# Fitting a minibinder to a LysR substrate-binding domain

A single arginine stands out at this site on a LysR substrate-binding domain-containing protein from Burkholderia. It sits on a strand, near leucines and an alanine-rich helix. Our binder is a helical miniprotein of 89 residues. Every structure and binding outcome here is computed, and none is measured.

The target sequence: DHPLGRLRLGTMESTAAARLPEVLARYHQRWPEVGLELVTGVTRRLIEQVRDFELDAALLATPPQPELLDPVVFEQVSVYHEPLALIAPRGHPRIVSARDLRVSTLVAFERGCAYRGYVERWYAAPECQPSRVLELGSYHAILACVAAGAGVAIAPRNVLDGSPMSAAMSIHAVADIAPVDTLLVWRRGHGSAALLALRDALLAQAGGTDDQARAPTTGEAVAGKPG

The starting binder: SMLETKFDLLAEMLEKIAKMKNSNYEMLYIVAKMIKIVKESDDDTLSDDEIEKIEKLIDKLEKKVKDLDKKDRKKIKKIMKKFLKVLKR

Computed backbone of the complex, before any changes:
Amino acid sequence: DHPLGRLRLGTMESTAAARLPEVLARYHQRWPEVGLELVTGVTRRLIEQVRDFELDAALLATPPQPELLDPVVFEQVSVYHEPLALIAPRGHPRIVSARDLRVSTLVAFERGCAYRGYVERWYAAPECQPSRVLELGSYHAILACVAAGAGVAIAPRNVLDGSPMSAAMSIHAVADIAPVDTLLVWRRGHGSAALLALRDALLAQAGGTDDQARAPTTGEAVAGKPG
Amino acid sequence: SMLETKFDLLAEMLEKIAKMKNSNYEMLYIVAKMIKIVKESDDDTLSDDEIEKIEKLIDKLEKKVKDLDKKDRKKIKKIMKKFLKVLKR
């Protein structure tokens, strides 16, 4: 029951960059006997790695295909709620639907990224599909492309809020793309003490103050923002 | 088409830079600006003005490439040479 041993954690790049440094530093200070190993990947690959015992747990976005997280196989808990935005070159007119796009290149992570899946559904009709997808492996590269005017992308707000590049682009809160939860996922029956301690630390951080007070996110509670 | 070939080479360059251990926003931005010029061309070929703009961006990129480690520098220079060979076609 004491947290110790190896903990192999997978994560989305956005979560690793925006959410993890402080919480993992506190986790290591609290539980120094845990050897934490961190890798990044897209949601679909992370699910496969947890399924196949290549990872002990993963932080990933709710997949567009919910059947990928079979509850017979996986346990999960929502740890973050991530509003998404469509980003486009500066000066792009208001975007309500994919028909409004004046740039035909989508800049995105590889297939298997959950956010890419949601934006691809948003394009909807075949005539609205991007003429090209430019696959990149980091938000730094994606934001650079959008800022330079080379494409459009989907990004979580926490990435945009932390980037000075946001001033060089237009940001569109498209109603048809709902916020996406970030989940901690592991195989059912394999919740080690180290993993469960990490879960608790993540839930504490997600509350923004005392994690013991955090309730599951509701729309009204989020809209009522403390402060 | 030749614009599509130019686009493909620039996209390959961007992806190689994005995979480098130390992300370099300035290099990414420079290459992305060249991609924008190629995608916004109205014709099947680039105008003399567009070529001049891209050549200035290549000059800026070359300065940044000199700061890369030897392995990464070689990779980027190789694809830059391929791109330059087709730029004026």
């Amino acid at each position: 029951d004491h947290p110790l041993g190896r903990l192999r954690l997978g994560t989305m790049e956005s979560t690793a960059a925006a959410r993890l440094p402080e919480v993992l530093a506190r986790y290591h200070q609290r539980w120094p006997e845990v050897g934490l190993e961190l890798v990044t990947g897209v949601t679909r690959r992370l699910i496969e790695q947890v399924r196949d015992f290549e990872l002990d747990a993963a932080l990933l976005a709710t997949p567009p295909q919910p059947e990928l997280l079979d509850p017979v196989v996986f346990e999960q808990v929502s740890v973050y709620h991530e509003p998404l935005a469509l980003i486009a070159p500066r000066g792009h007119p208001r975007i309500v639907s994919a028909r409004d796009l004046r740039v035909s290149t989508l800049v995105a992570f590889e297939r298997g990224c959950a956010y890419r899946g949601y934006v691809e559904r948003w394009y909807a009709a075949p005539e609205c599909q991007p003429s090209r997808v430019l696959e990149l492996g980091s938000y730094h590269a994606i934001l650079a492309c959008v800022a330079a005017g080379a494409g459009v992308a989907i990004a979580p707000r926490n990435v945009l809020d932390g980037s000075p590049m946001s001033a060089a682009m237009s940001i569109h809160a498209v109603a048809d793309i709902a916020p996406v939860d970030t989940l901690l996922v592991w195989r059912r029956g394999h919740g080690s003490a180290a993993l469960l301690a990490l879960r608790d630390a993540l839930l504490a951080q997600a509350g923004g103050t005392d994690d013991q007070a955090r309730a599951p996110t509701t729309g009204e509670a989020v809209a009522g923002k403390p402060g | 088409s030749m614009l599509e070939t130019k686009f493909d080479l620039l996209a390959e360059m961007l992806e190689k830079i994005a995979k480098m251990k130390n992300s370099n926003y300035e290099m990414l931005y420079i290459v992305a600006k060249m991609i924008k010029i190629v995608k916004e061309s109205d014709d099947d070929t680039l105008s003399d003005d567009e070529i001049e703009k891209i050549e200035k961006l290549i000059d800026k990129l070359e300065k940044k490439v000199k700061d890369l480690d030897k392995k990464d520098r070689k990779k980027i220079k190789k694809i830059m040479k391929k791109f330059l060979k087709v730029l004026k076609r």

The binder's first helix lays F7 against the target's R132, with E4 and D8 forming salt bridges to it, while its second helix covers the target's alanines. Each candidate is compared with the parent sequence, the best design up to that point.

## Around the alanine-rich helix

Is L28F bad news for binding? Yes, the prediction is worse. L28, on the binder's second helix, rests on the target's A141, and with phenylalanine there the complex cannot be modelled with confidence. A rigid ring may fit poorly where leucine nestles in.

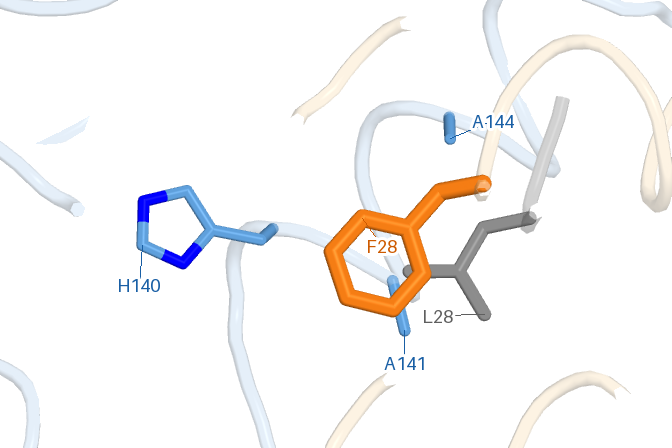
Binder mutation L28F near target H140, A141 and A144, with the old side chain gray, the new one orange and target residues blue. Only one of the repeated predictions is pictured each time, with dashes for its possible hydrogen bonds; the text goes by what most predictions agree on, which may be fewer bonds.

Does I35M make a better or a worse binder? Neither, as predicted binding stays comparable. Further along the same helix, I35 only grazes the target's L134 and A150, whereas the more flexible methionine reaches C145. The new contact brings no clear benefit, so I35 stays.

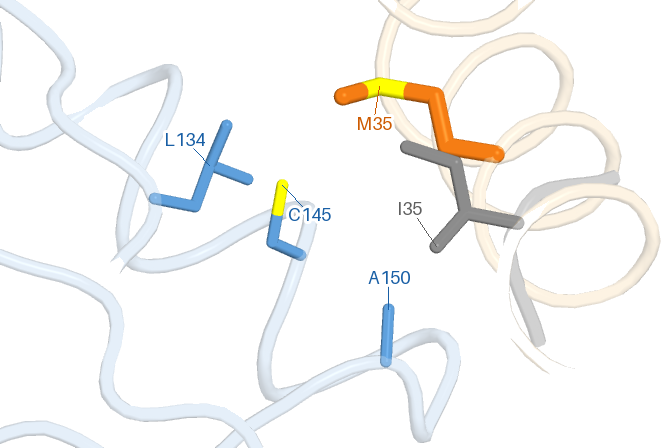
I35M with target L134, C145 and A150.

Does a candidate with D8E, E15P and Y25K at least match the parent sequence? No, it is predicted to fall short. In the parent, D8 pairs with the target's R132, E15 brushes L134 through L136, and Y25 lies on A144 and M165. The candidate has no reliable placement. Proline could disrupt the first helix, but the three effects cannot be separated.

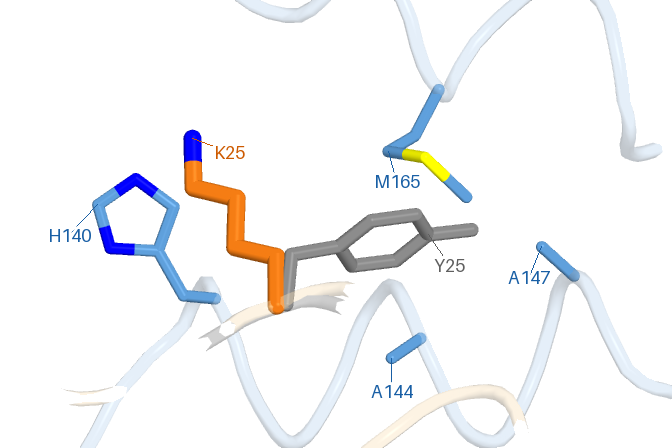
Y25K overlaid on the parent's pose, near target H140, A144, A147 and M165.

Is Y29D better, worse or a tie? Worse, by prediction. The binder's Y29 covers the target's A147 and A148, and aspartate leaves the docking uncertain. A short, charged side chain is probably a poor cover for those methyl groups.

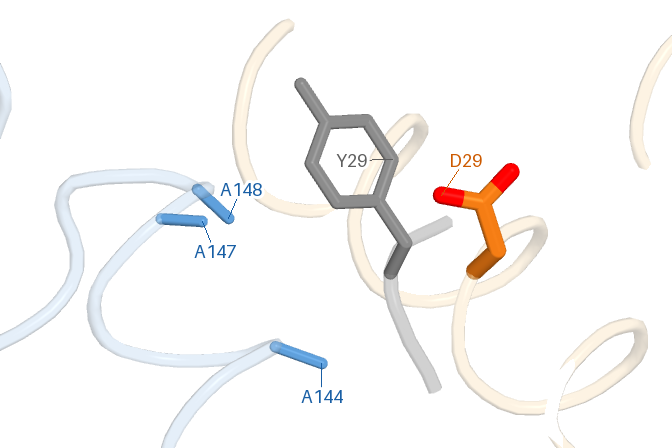
Y29D with target A144, A147 and A148.

## Along the leucine strand

True or false: with A18L, the binder no longer binds as well? True, it is expected to bind less well. A18, on the first helix, just reaches the target's L136 and A141. Leucine yields no dependable complex, which suggests that the gap is too small for it.

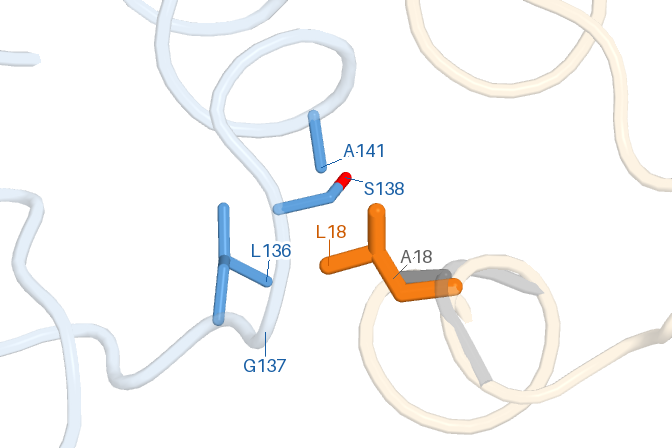
A18L overlaid on the parent's pose, near target L136, G137, S138 and A141.

How does L14R change predicted affinity? It probably lowers it. The binder's L14 sits against the target's L134, L136 and C145, and with arginine no convincing arrangement emerges. Burying a charge among these nonpolar side chains is likely costly.

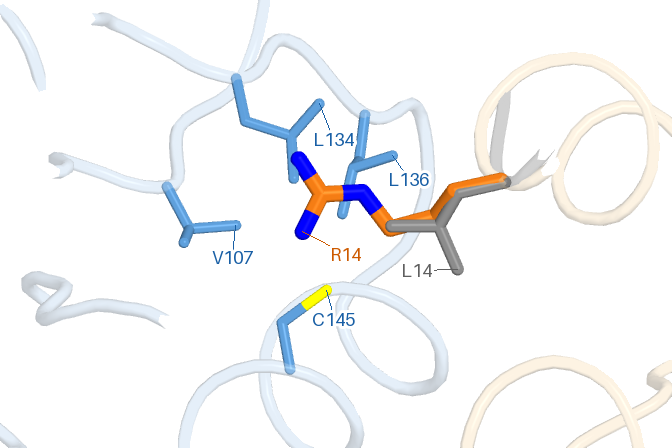
L14R overlaid on the parent's pose, near target V107, L134, L136 and C145.

## The helix face and its adjoining loop

Are F7L, K33L and K36Y together bad news? They are predicted to be neither good nor bad. L7 keeps F7's contact with the target's R132, and L33 keeps K33's with A148. Y36 touches G149, as the lysine does, and adds A150. These positions seem tolerant as a group, but the mutations are not kept.

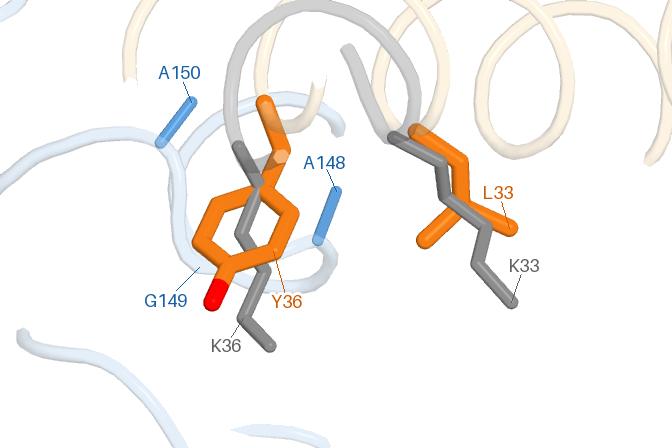
K36Y and K33L with target A148, G149 and A150.

Does A32D improve or weaken the binder? It weakens predicted binding. A32, on the second helix, fits against the target's C145, and aspartate leaves no trustworthy model of the complex. It plausibly brings both bulk and charge into a close nonpolar contact.

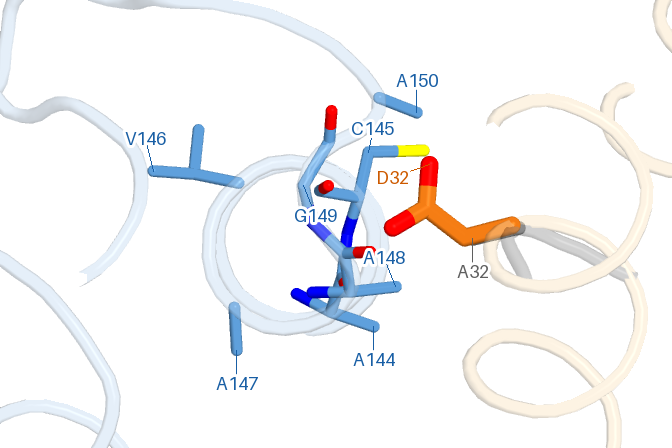
A32D overlaid on the parent's pose, beside target A144 through A150.

Does the combination of D8K, Y29A and A32E clear the bar set by the parent sequence? No, the prediction falls below it, and the binder finds no secure position. D8K puts a positive charge opposite the target's R132, Y29A removes the ring over A147 and A148, and A32E puts an acid at the C145 contact. That echoes A32D, though any of the three could contribute.

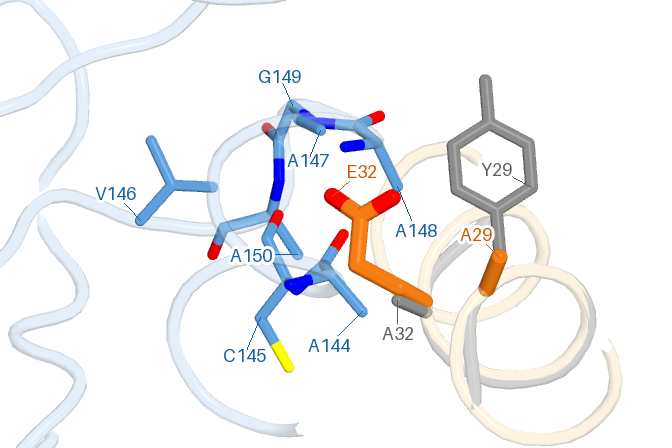
A32E and Y29A overlaid on the parent's pose, beside target A144 through A150.

Should we call L28Y better, worse or a tie? The prediction says worse. As with phenylalanine, the leucine's contact with the target's A141 gives way to an uncertain complex. Both results suggest that an aromatic ring is the wrong shape here.

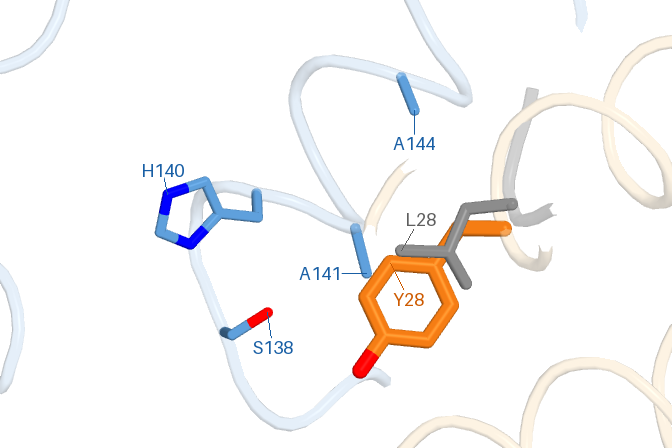
L28Y with target S138, H140, A141 and A144.

## The strand and the methionine edge

True or false: A11L leaves the binder weaker than its parent? False, it is predicted to bind better. On the first helix, A11 hardly reaches the target's L134, while leucine settles against it, apparently filling spare room. Elsewhere, the binder's K36 gains contact with A150 and its K39 hydrogen bonds to T105. A11L joins the parent sequence.

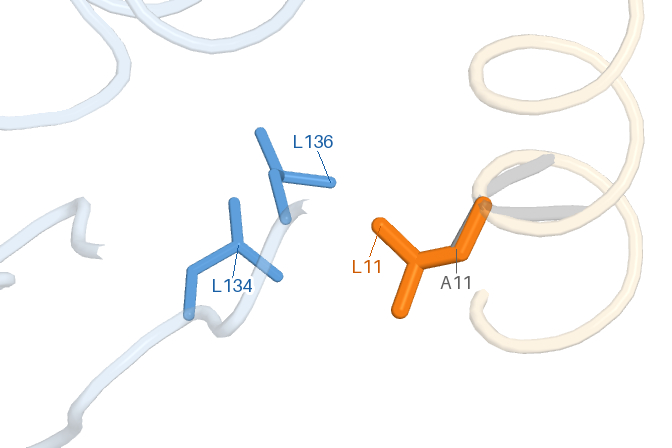
A11L with target L134 and L136, the old binder overlaid on the new pose.

What does Y25D do to predicted affinity? It probably leaves it unchanged. In the current parent, Y25 hydrogen bonds to the target's H140 and lies against H140, P164 and M165. Aspartate makes no lasting contact, and the binder docks differently. The ring seems dispensable, although the shift complicates the comparison. Y25 stays.

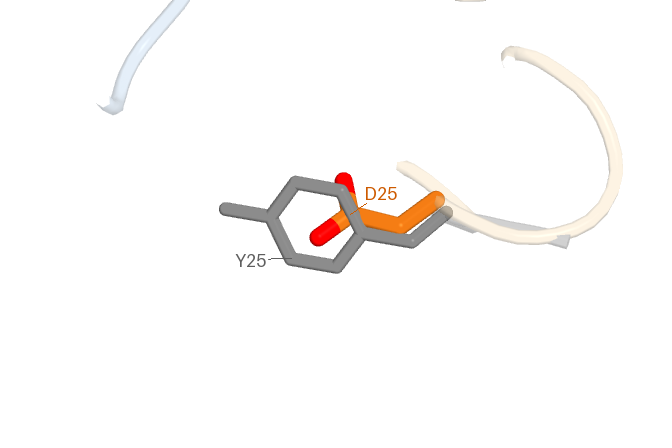
Y25D, with the old binder overlaid on the new pose and no target residue near enough to draw.

Is F7I bad news for binding? No, it is very good news, with a large predicted gain. F7 presses on the target's R132 and L134, while isoleucine only skims them. The binder's L11 moves from L134 to L136, and its K33 gains contact with A148. Losing the ring may let the helices seat more comfortably. F7I is carried forward.

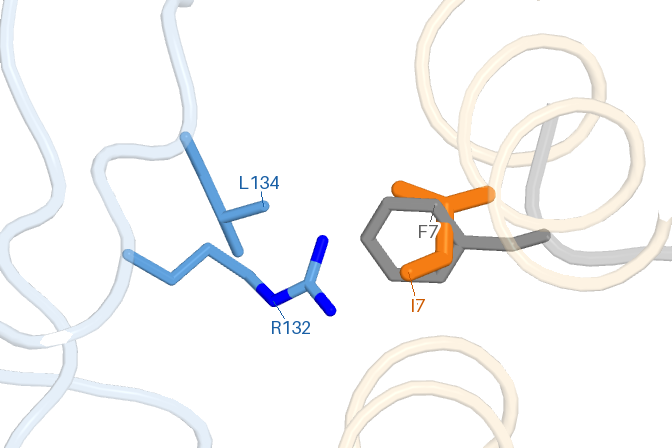
F7I with target R132 and L134.

## The second helix and its surroundings

Does E26Y give a better or a worse binder? A much worse one, according to the prediction. Neither glutamate nor tyrosine at this second-helix position keeps a contact with the target, so the contacts do not explain the drop.

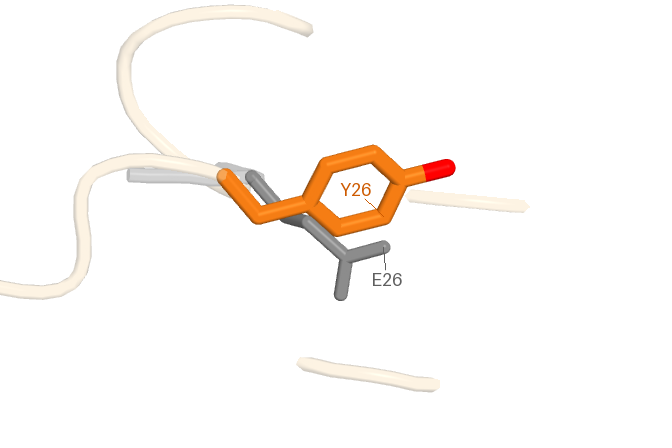
E26Y, with no target residue near enough to draw.

Can a candidate with Y25Q, I35K and K36S keep up with the parent sequence? No, it is predicted to fall far short. In the parent, Y25 rests on the target's M165, I35 lightly touches L134 and C145, and K36 lies along G149 and A150. The candidate cannot be placed confidently. Lysine near that nonpolar patch is a suspect, as is the shortening at 36, but neither is tested alone.

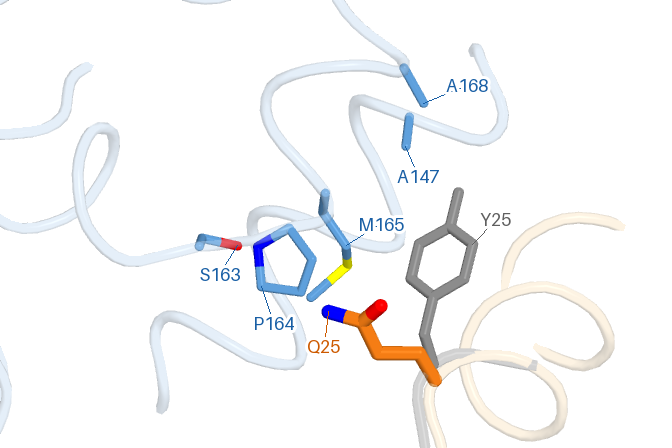
Y25Q overlaid on the parent's pose, near target A147, S163, P164, M165 and A168.

Taken together, are E15D, Y25D and I79H better, worse or a tie? Better, by prediction. Like E15, D15 rests on the target's L136 and hydrogen bonds to the G137 backbone. D25 keeps the tyrosine's M165 contact, and position 79, on the fourth helix, makes no stable target contact before or after. The binder's L11 regains L134 and its A18 now sits on A141, hinting at a snugger first helix. No single mutation can take the credit, and all three are kept.

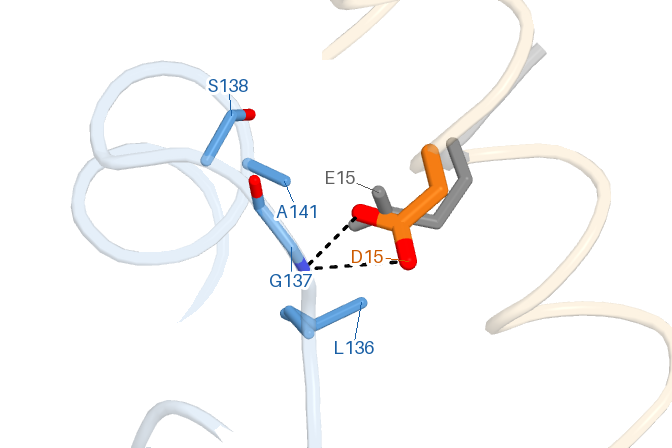
E15D with target L136, G137, S138 and A141.

True or false: with A32K, the binder no longer binds as well? True, predicted binding is far worse. The parent's A32 tucks against the target's A144 and C145, and lysine leaves no credible docking. Since both charges fare badly here, the position probably needs something small and uncharged.

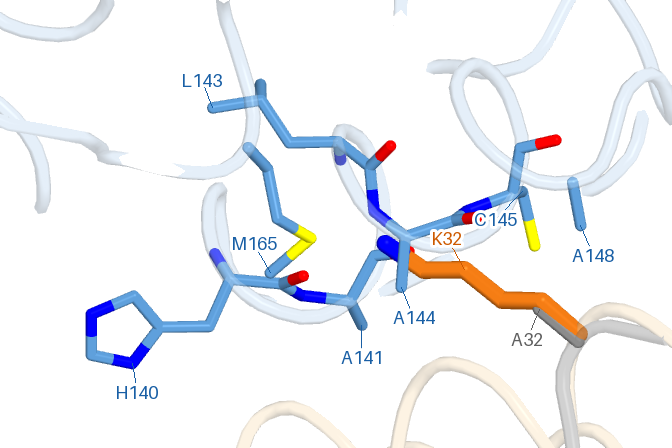
A32K overlaid on the parent's pose, near target H140, A141, A144, C145 and A148.

## What this target wants

The best design carries F7I, A11L, E15D, Y25D and I79H. It is predicted to bind far better than the starting binder, with a confidently modelled interface.

Its sequence: SMLETKIDLLLEMLDKIAKMKNSNDEMLYIVAKMIKIVKESDDDTLSDDEIEKIEKLIDKLEKKVKDLDKKDRKKIKKHMKKFLKVLKR

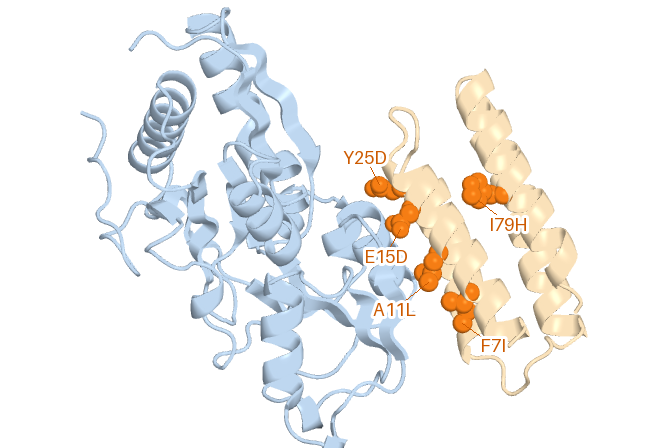
The final complex, with the target pale blue, the binder pale orange and side chains that differ from the start as orange spheres.

The predictions favor a closely fitted, mostly nonpolar core. On the binder's first helix, that means leucines at 11 and 14 against the target's L134, L136 and A141, a small alanine at 18, and isoleucine over phenylalanine at 7. On the second helix, they favor leucine at 28 by the target's H140, tyrosine at 29 over A147 and A148, and alanine at 32 against A144 and C145.

Polar side chains line the modelled rim. The binder's E4 pairs with the target's R132, D15 hydrogen bonds to the G137 backbone, K36 lies along G149 and A150, and K39 hydrogen bonds to T105 and the A150 backbone. Position 25 tolerates tyrosine or aspartate.

The predictions argue against arginine at 14, leucine at 18, aromatic rings at 28, aspartate at 29 and either charge at 32. They also disfavor tyrosine at 26, even though that position makes no lasting contact with the target.